Side-chain edits in a minibinder against a Neisseriaceae polyketide cyclase/dehydrase superfamily protein

Target sequence: MSVQSRIRYTVPADIQTVWRTVTSLTDYTWRSDLVKIERLDDTQFIEHTQSGMATLFRVTQTQPPHLWAFDMENDYFSGHWTGRFTALDDNRTELDFAEDITLKKRLPRWLVRFYLYRQQQRYRRDLCRKLQNL

Starting binder, 66 residues: GPTLKERFIAAAERFLRNQSESPDDAEDFVSAVKAEAAFVSEKDIPALSRLFESFNGVPGYFADLQ

Predicted structure:
């Protein structure tokens, strides 16, 4: 079963700053959901969340500063994420993040949609807070 | 008294209204839960409640249904 989710919003920073902040595998303490990121090699890393979930990410596209994409997999789902970055002006960047999740377990669609919604909003709040404090 | 399904829906309503960014978002999710719950039998409500809590990481909202 497939679940799709997309969020679009503007952040108050230039595209280079946003790109570096979003794609950093070492400066991630601004993410309130993460315990740590474990880098495996040039294209793979594992995110460990506060809930105890470990998710493997494999980077599939890196086109700085406009496109970052990866596959993801954990015990509950596999999927693909695409992040697009557009400079609106020197101080503002539009983010367009989309994901397509394939469930490994029989889970209600509304439950997964709400989970993705909460994670997307938490990420947005964390990112905006980080960018405002630079 | 109320059925397990009715208690689950009431608990889900409280949770979604508390944890959503806006009242409009909350009501969208509440409508989805009600629509999906119509197809869940009473015997499956405890498992659904455990799944909801584990997936969203907010224990206690559904404890009395388990």

The target is a polyketide cyclase/dehydrase superfamily protein from Neisseriaceae, or possibly one domain of it. The site is largely helical, with the target's W110, L111, F114, Y115 and Y117 offering hydrophobic surface among R109, R113, R118, Q121, R124 and R125. The target's loop residues S51, Y76, L107 and P108 and its strand residue M53 complete the area.

The binder meets this surface with three helices and the loop after helix 1. Each step edits the working design, meaning the best variant so far. All structures and binding outcomes here are computed, not measured.

1. What happens with F29M in the binder's helix 2 and V58P in the loop after helix 3? The pair scores below the starting design and is dropped. Binder F29 lies against the target's R113, F114 and Y117, while binder V58 only grazes the target's R118. The variant has no reliable pose. Losing the ring is a plausible cause, though proline may also constrain the loop unfavorably.

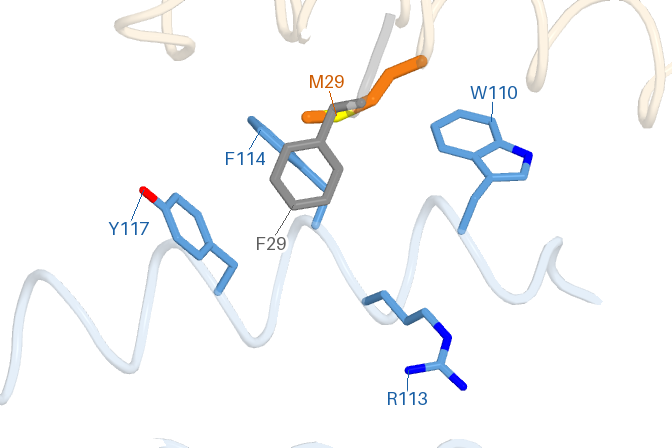
F29M is shown with the old side chain in gray, the new one in orange and the target's W110, R113, F114 and Y117 in blue. These views use one predicted model apiece and draw its polar contacts as dashes; the text follows the consensus of the predictions, so the two can differ.

2. How does the binder fare with F29Q alone? Predicted binding is weaker, so F29 stays. Glutamine puts a flexible, polar side chain where the ring meets the target's R113, F114 and Y117. The new contacts cannot be assigned with confidence, but this isolated edit suggests that the patch prefers a broad ring face to an amide.

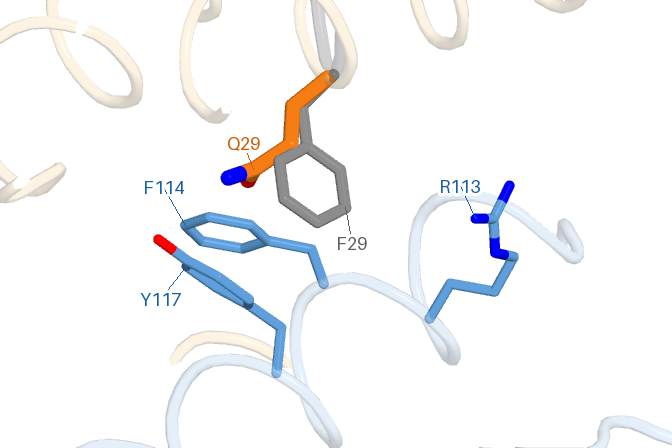
F29Q is overlaid on the earlier design's pose beside the target's R113, F114 and Y117.

3. What do L16I and Q19N do in the binder's helix 1? The variant ranks far higher and becomes the working design. Isoleucine keeps leucine's contact with the target's F114. Glutamine also rests on that ring, whereas the shorter asparagine only brushes the target's F114, Y117 and R118. Elsewhere, the target's R118 gains packing from binder F15 and a hydrogen bond from binder N56. Binder L51 reaches the target's P108, and binder F55 leaves the target's V112. The binder may be settling more snugly, but neither edit can be credited alone.

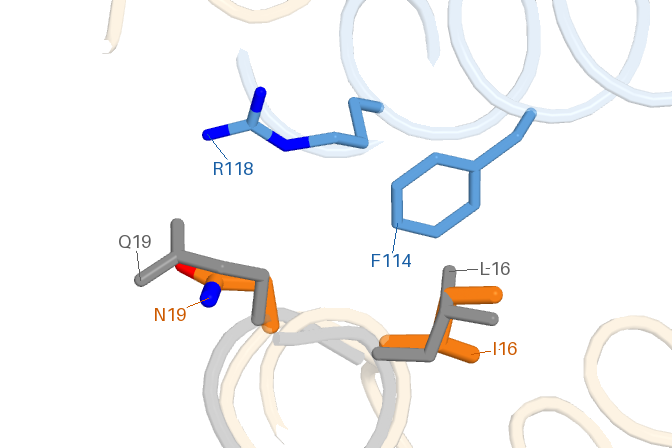
Q19N and L16I appear with the target's F114 and R118.

4. What follows from F8V in the binder's helix 1 and F55W in helix 3? Predicted binding is much weaker, and neither edit is kept. Binder F8 touches the target's W110, and binder F55 sits among the target's Y76, L107, L111 and Y115. No dependable pose emerges. Valine may be too short, tryptophan too bulky, or both.

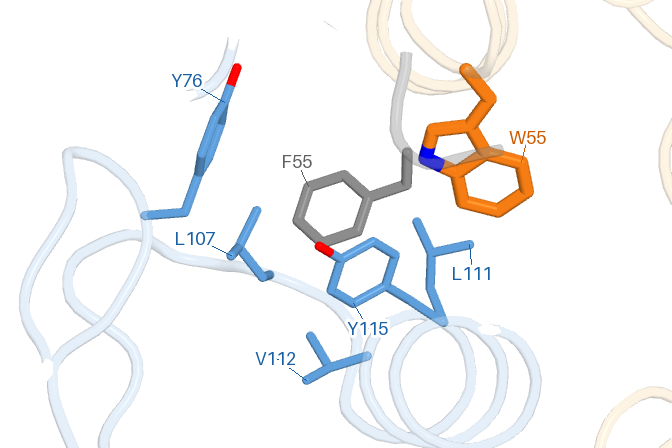
F55W is placed on the earlier design's pose among the target's Y76, L107, L111, V112 and Y115.

5. How does the binder respond to F15L in helix 1 and F52Y in helix 3? It scores far below the working design, so both phenylalanines remain. Binder F15 covers the target's F114 and R118, while leucine hardly reaches the former. Tyrosine preserves the packing against the target's W110 and L111. Binder A12 and E36 gain contacts around the target's W110, but binder L51 loses the target's P108 and L111, and binder S20 loses the target's Y117. The interface seems to shift into a poorer fit, which either edit could cause.

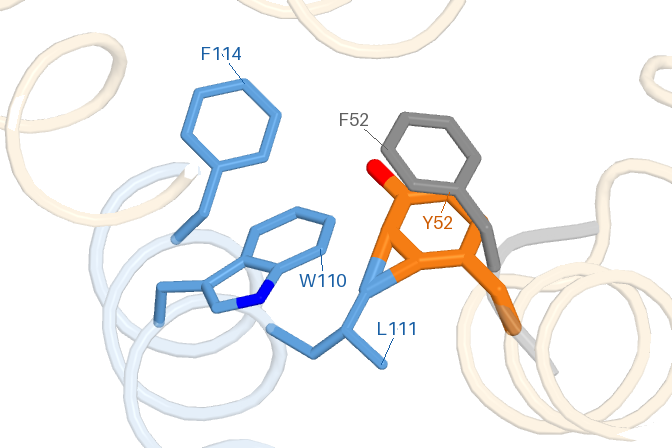
F52Y is drawn with the target's W110, L111 and F114.

6. What is the effect of S31A in the binder's helix 2? The ranking is about the same, and the working design keeps serine. Neither side chain makes a lasting contact with the target. Alanine generally favors helices, but that brings no evident benefit here.

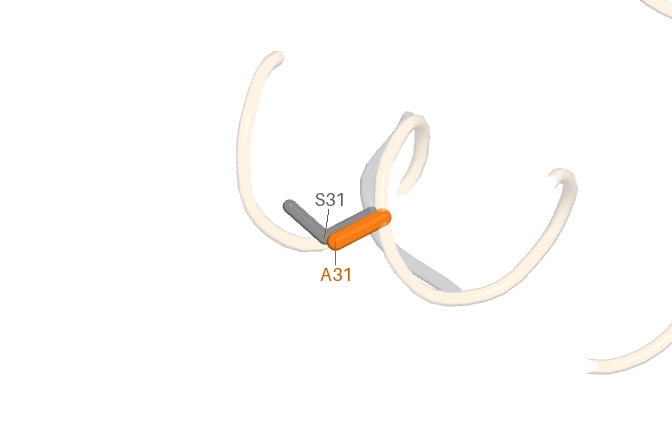
S31A is shown with no target residue close enough to draw.

7. Where do F8L in helix 1 and E36N in helix 2 leave the binder? It ranks far lower, and the edits are discarded. Both original side chains lean on the target's W110, and the variant cannot be placed reliably. The smaller replacements may leave that large indole ring poorly covered, although their separate effects are unknown.

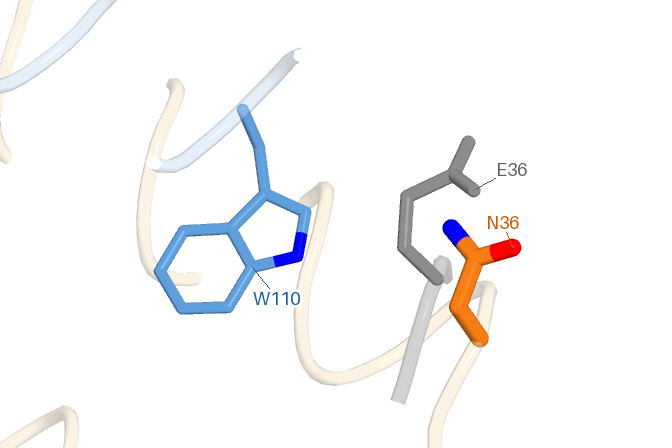
E36N is superimposed on the earlier design's pose next to the target's W110.

8. What does F29L do by itself in the binder's helix 2? It makes predicted binding much weaker, and F29 is retained. No trustworthy pose shows how leucine would meet the ring's partners, the target's R113, F114 and Y117. Since leucine is also hydrophobic, the result suggests that flat aromatic shape matters here beyond greasiness alone.

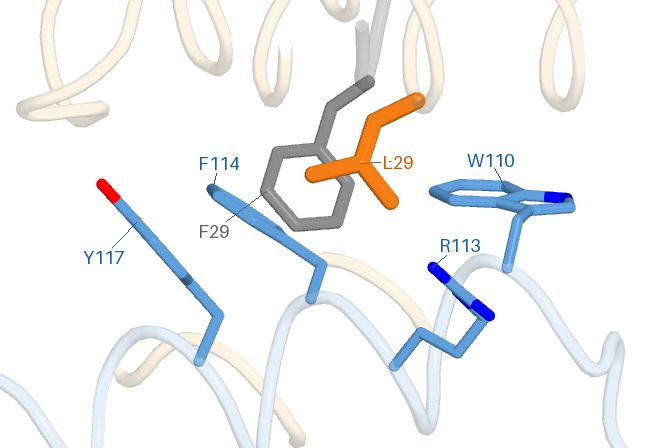
F29L appears beside the target's W110, R113, F114 and Y117.

9. What comes of S20E in the binder's first connecting loop with F29W in helix 2? This variant scores far below the working design and is set aside. Binder S20 lies against the target's Y117, whereas glutamate forms a salt bridge with the target's R118. Tryptophan keeps phenylalanine's partners, and binder F52 gains the target's F114. However, binder E21 loses its backbone hydrogen bond with the target's Y117 and its contact with the target's Q121. Either the larger ring or the new charge pair may displace the loop.

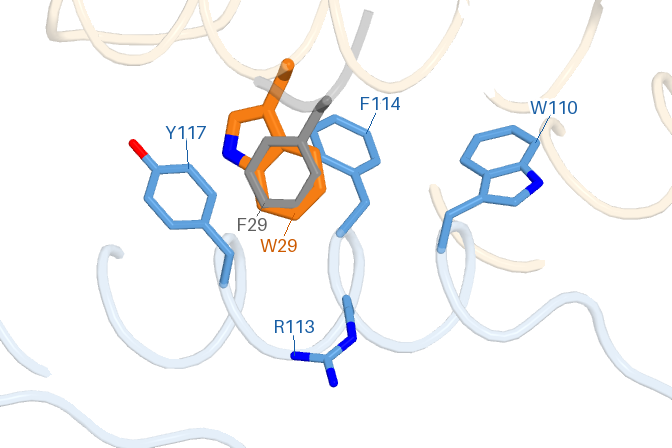
F29W is shown against the target's W110, R113, F114 and Y117.

10. How do F29H and V33M fare together in the binder's helix 2? Predicted binding is stronger, and both join the working design. Histidine still meets the target's R113, F114 and Y117, and methionine takes over valine's contact with the target's W110. Binder D28 gains a salt bridge to the target's R113, and binder E36 a hydrogen bond to the backbone of the target's W110. A compact ring and a longer, flexible neighbor may seat the helix better, though their contributions are not separated.

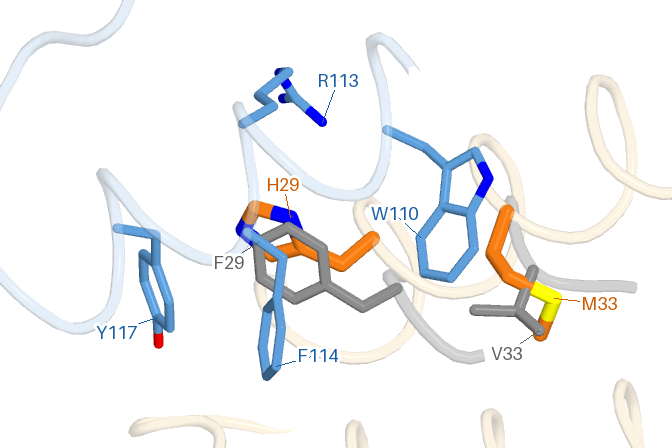
F29H and V33M are drawn with the target's W110, R113, F114 and Y117.

11. What about S54F in the binder's helix 3? It scores above the working design and is carried forward. Serine has no steady partner, while phenylalanine reaches the target's M53 and Y76. With no other edit present, the gain belongs to this one, probably because methionine and tyrosine both offer good surfaces for burying an aromatic ring.

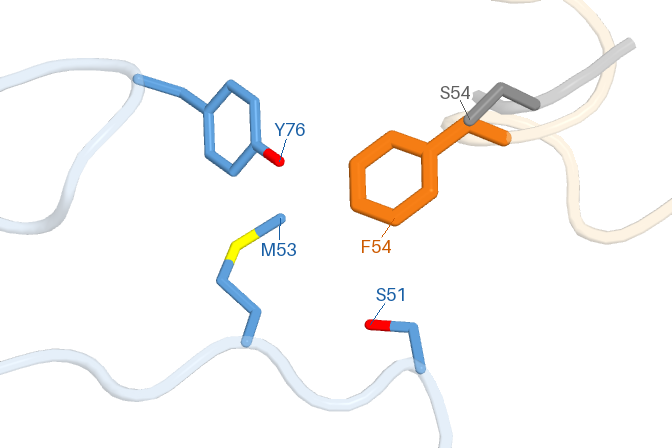
S54F appears with the target's S51, M53 and Y76.

12. What happens with E21R in the binder's first connecting loop and D25A in helix 2? The pair ranks roughly level with the working design and is not adopted. Arginine keeps the backbone hydrogen bond with the target's Y117 and still touches its Q121, but gives up salt bridges to the target's R124 and R125 and brings like charge near R124. Alanine stays against the target's Y117 without aspartate's hydrogen bond. The contacts do not explain why this costs so little. These polar interactions may be worth little, or the edits may offset each other.

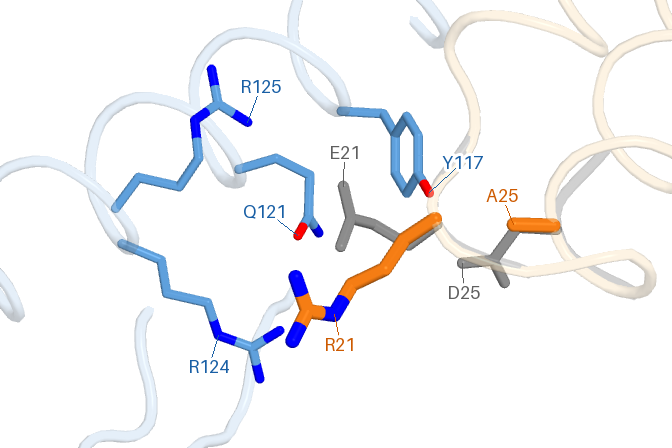
E21R and D25A are shown near the target's Y117, Q121, R124 and R125.

13. How does the binder take F52E in helix 3? Predicted binding is far weaker, so F52 stays. The ring rests on the target's W110 and L111, and the glutamate variant has no convincing pose. The likely cost is lost hydrophobic packing, plus a charge placed against a nonpolar surface.

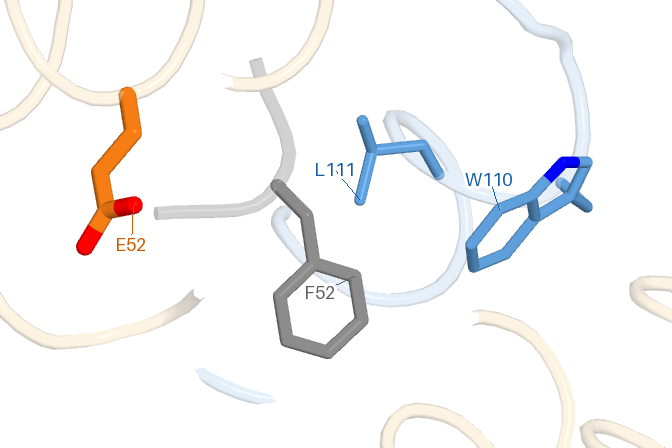
F52E is overlaid on the earlier design's pose by the target's W110 and L111.

14. What results from H29D and E36W in the binder's helix 2? The design ranks much lower, and both edits are dropped. Of histidine's partners, aspartate retains only a faint touch on the target's F114. Tryptophan lies against the target's P108 and W110 but lacks glutamate's hydrogen bonds to the target's backbone at R109 and W110. Binder D25 also loses the target's Y117, and binder D28 its salt bridge to the target's R113, suggesting that much of the helix loosens.

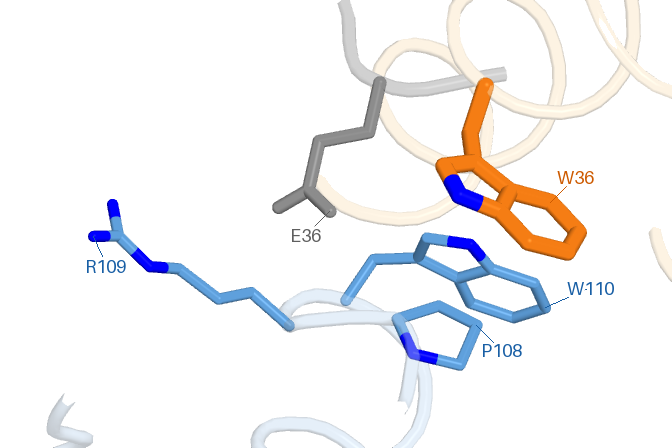
E36W is drawn beside the target's P108, R109 and W110.

15. How do I16L in the binder's helix 1 and F55Y in helix 3 compare? They score below the working design, which is unchanged. Leucine, like isoleucine, contacts the target's F114. Tyrosine keeps the target's L107 but loses its Y76, L111 and Y115, and binder F54 parts from the target's M53. The added hydroxyl may fit this hydrophobic cluster poorly, though the return to leucine could contribute.

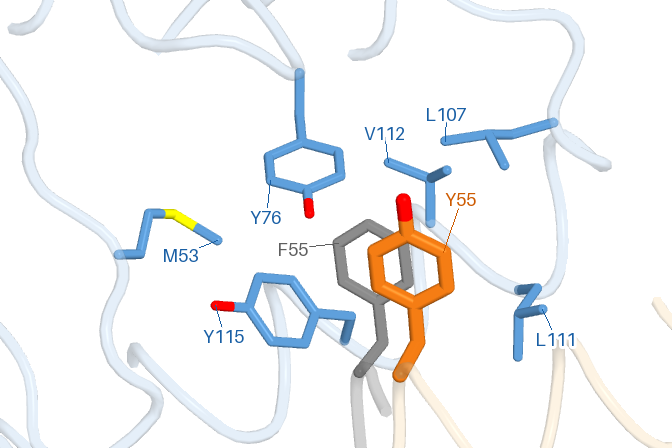
F55Y appears among the target's M53, Y76, L107, L111, V112 and Y115.

16. What do E21F in the binder's first connecting loop and M33Y in helix 2 bring? Predicted binding is weaker, and neither is retained. Phenylalanine preserves the contacts with the target's Y117 and Q121 but cannot form salt bridges to its R124 and R125. Tyrosine, like methionine, touches the target's W110. Step 12 loses the same salt bridges without a clear penalty, so their loss is a doubtful explanation, and the contacts leave the cause open.

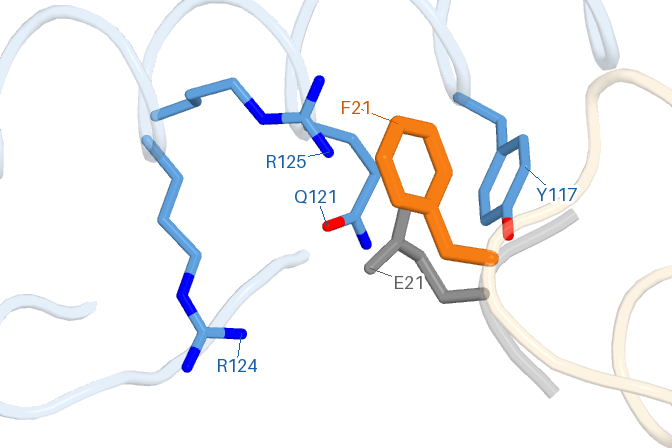
E21F is shown with the target's Y117, Q121, R124 and R125.

17. Where does the binder stand with I16W in helix 1 and E36Y in helix 2? It scores far below the working design, and the edits go no further. Binder I16 sits against the target's F114, while binder E36 hydrogen-bonds to the target's backbone at R109 and W110. The variant's placement is uncertain, so crowding by the large rings and loss of those bonds are only possibilities.

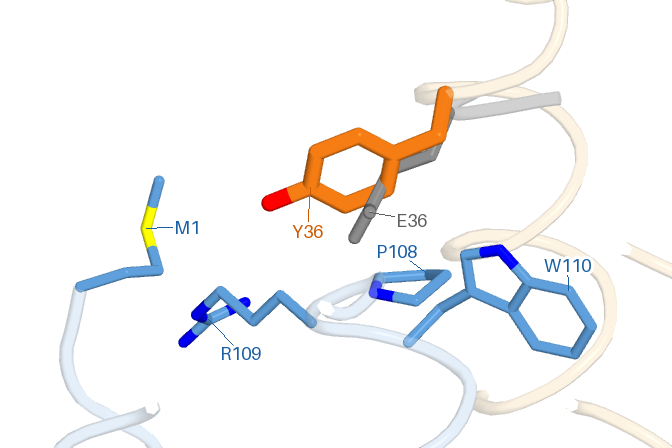
E36Y is placed on the earlier design's pose near the target's M1, P108, R109 and W110.

18. What is the result of H29F in the binder's helix 2 with F54N in helix 3? The variant ranks lower, so H29 and F54 remain. The restored phenylalanine has the same partners as histidine. Asparagine gives up the target's M53 and Y76 and merely skims its S51, while binder E36 loses its bond to the target's R109 backbone. Losing the ring at binder position 54 fits step 11 as an explanation, but H29F may share the cost.

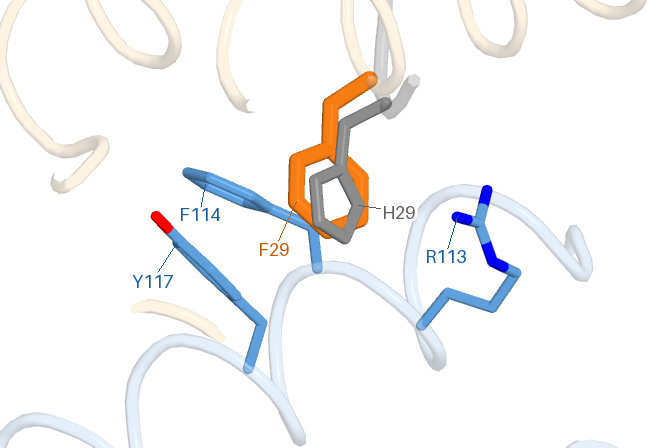
H29F is drawn against the target's R113, F114 and Y117.

19. How do D25V in the binder's helix 2 and F55R in helix 3 turn out? Predicted binding is much weaker, and the working design stands. Valine touches the target's Y117 without aspartate's hydrogen bond, and binder E21 stops packing against that ring. Arginine keeps only the target's L111 from the cluster around binder F55, and binder F54 loses the target's M53 and Y76. A charge in this hydrophobic region is the likelier problem, although the step does not isolate it.

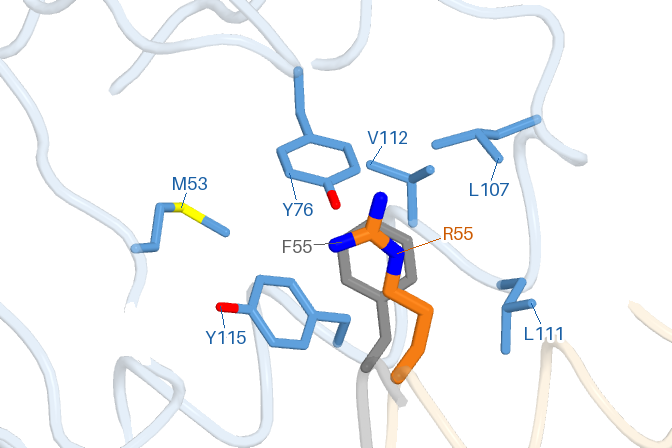
F55R appears with the target's M53, Y76, L107, L111, V112 and Y115.

The best design overall is the one from step 11. It carries L16I, Q19N, F29H, V33M and S54F, ranks far higher than the start and has a confidently predicted interface.

Final sequence: GPTLKERFIAAAERFIRNNSESPDDAEDHVSAMKAEAAFVSEKDIPALSRLFEFFNGVPGYFADLQ

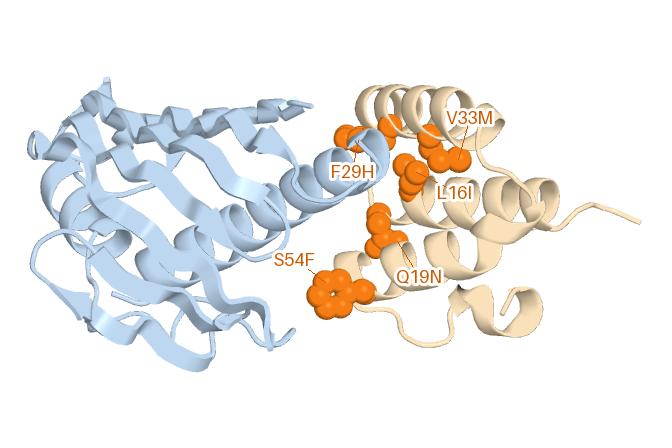
The whole final complex is shown with the target in pale blue, the binder in pale orange and the side chains that differ from the start as orange spheres.

Against this target, the predictions favor closely fitted hydrophobic and aromatic side chains. In the binder's helix 3, that means F52 on the target's W110 and L111, F54 on the target's M53 and Y76, and F55 among the target's Y76, L107, L111 and Y115. At binder position 29 they favor a modest aromatic ring, histidine or phenylalanine, against the target's R113, F114 and Y117. Single edits support binder positions 29, 52 and 54, while the other preferences rest on paired edits.

The favored binder also surrounds the target's W110 with F8, M33 and a hydrogen-bonding E36, and covers the target's F114 with F15 and I16, beside a short N19. Binder E21 and D25 supply polar contacts, but these appear more negotiable.

The predictions argue against leucine or glutamine at binder position 29 and glutamate at 52. Less directly, they disfavor smaller side chains at binder positions 8 and 15, tryptophan at 16 or 29, aspartate at 29, replacing E36, and adding bulk, a hydroxyl or a charge at 55.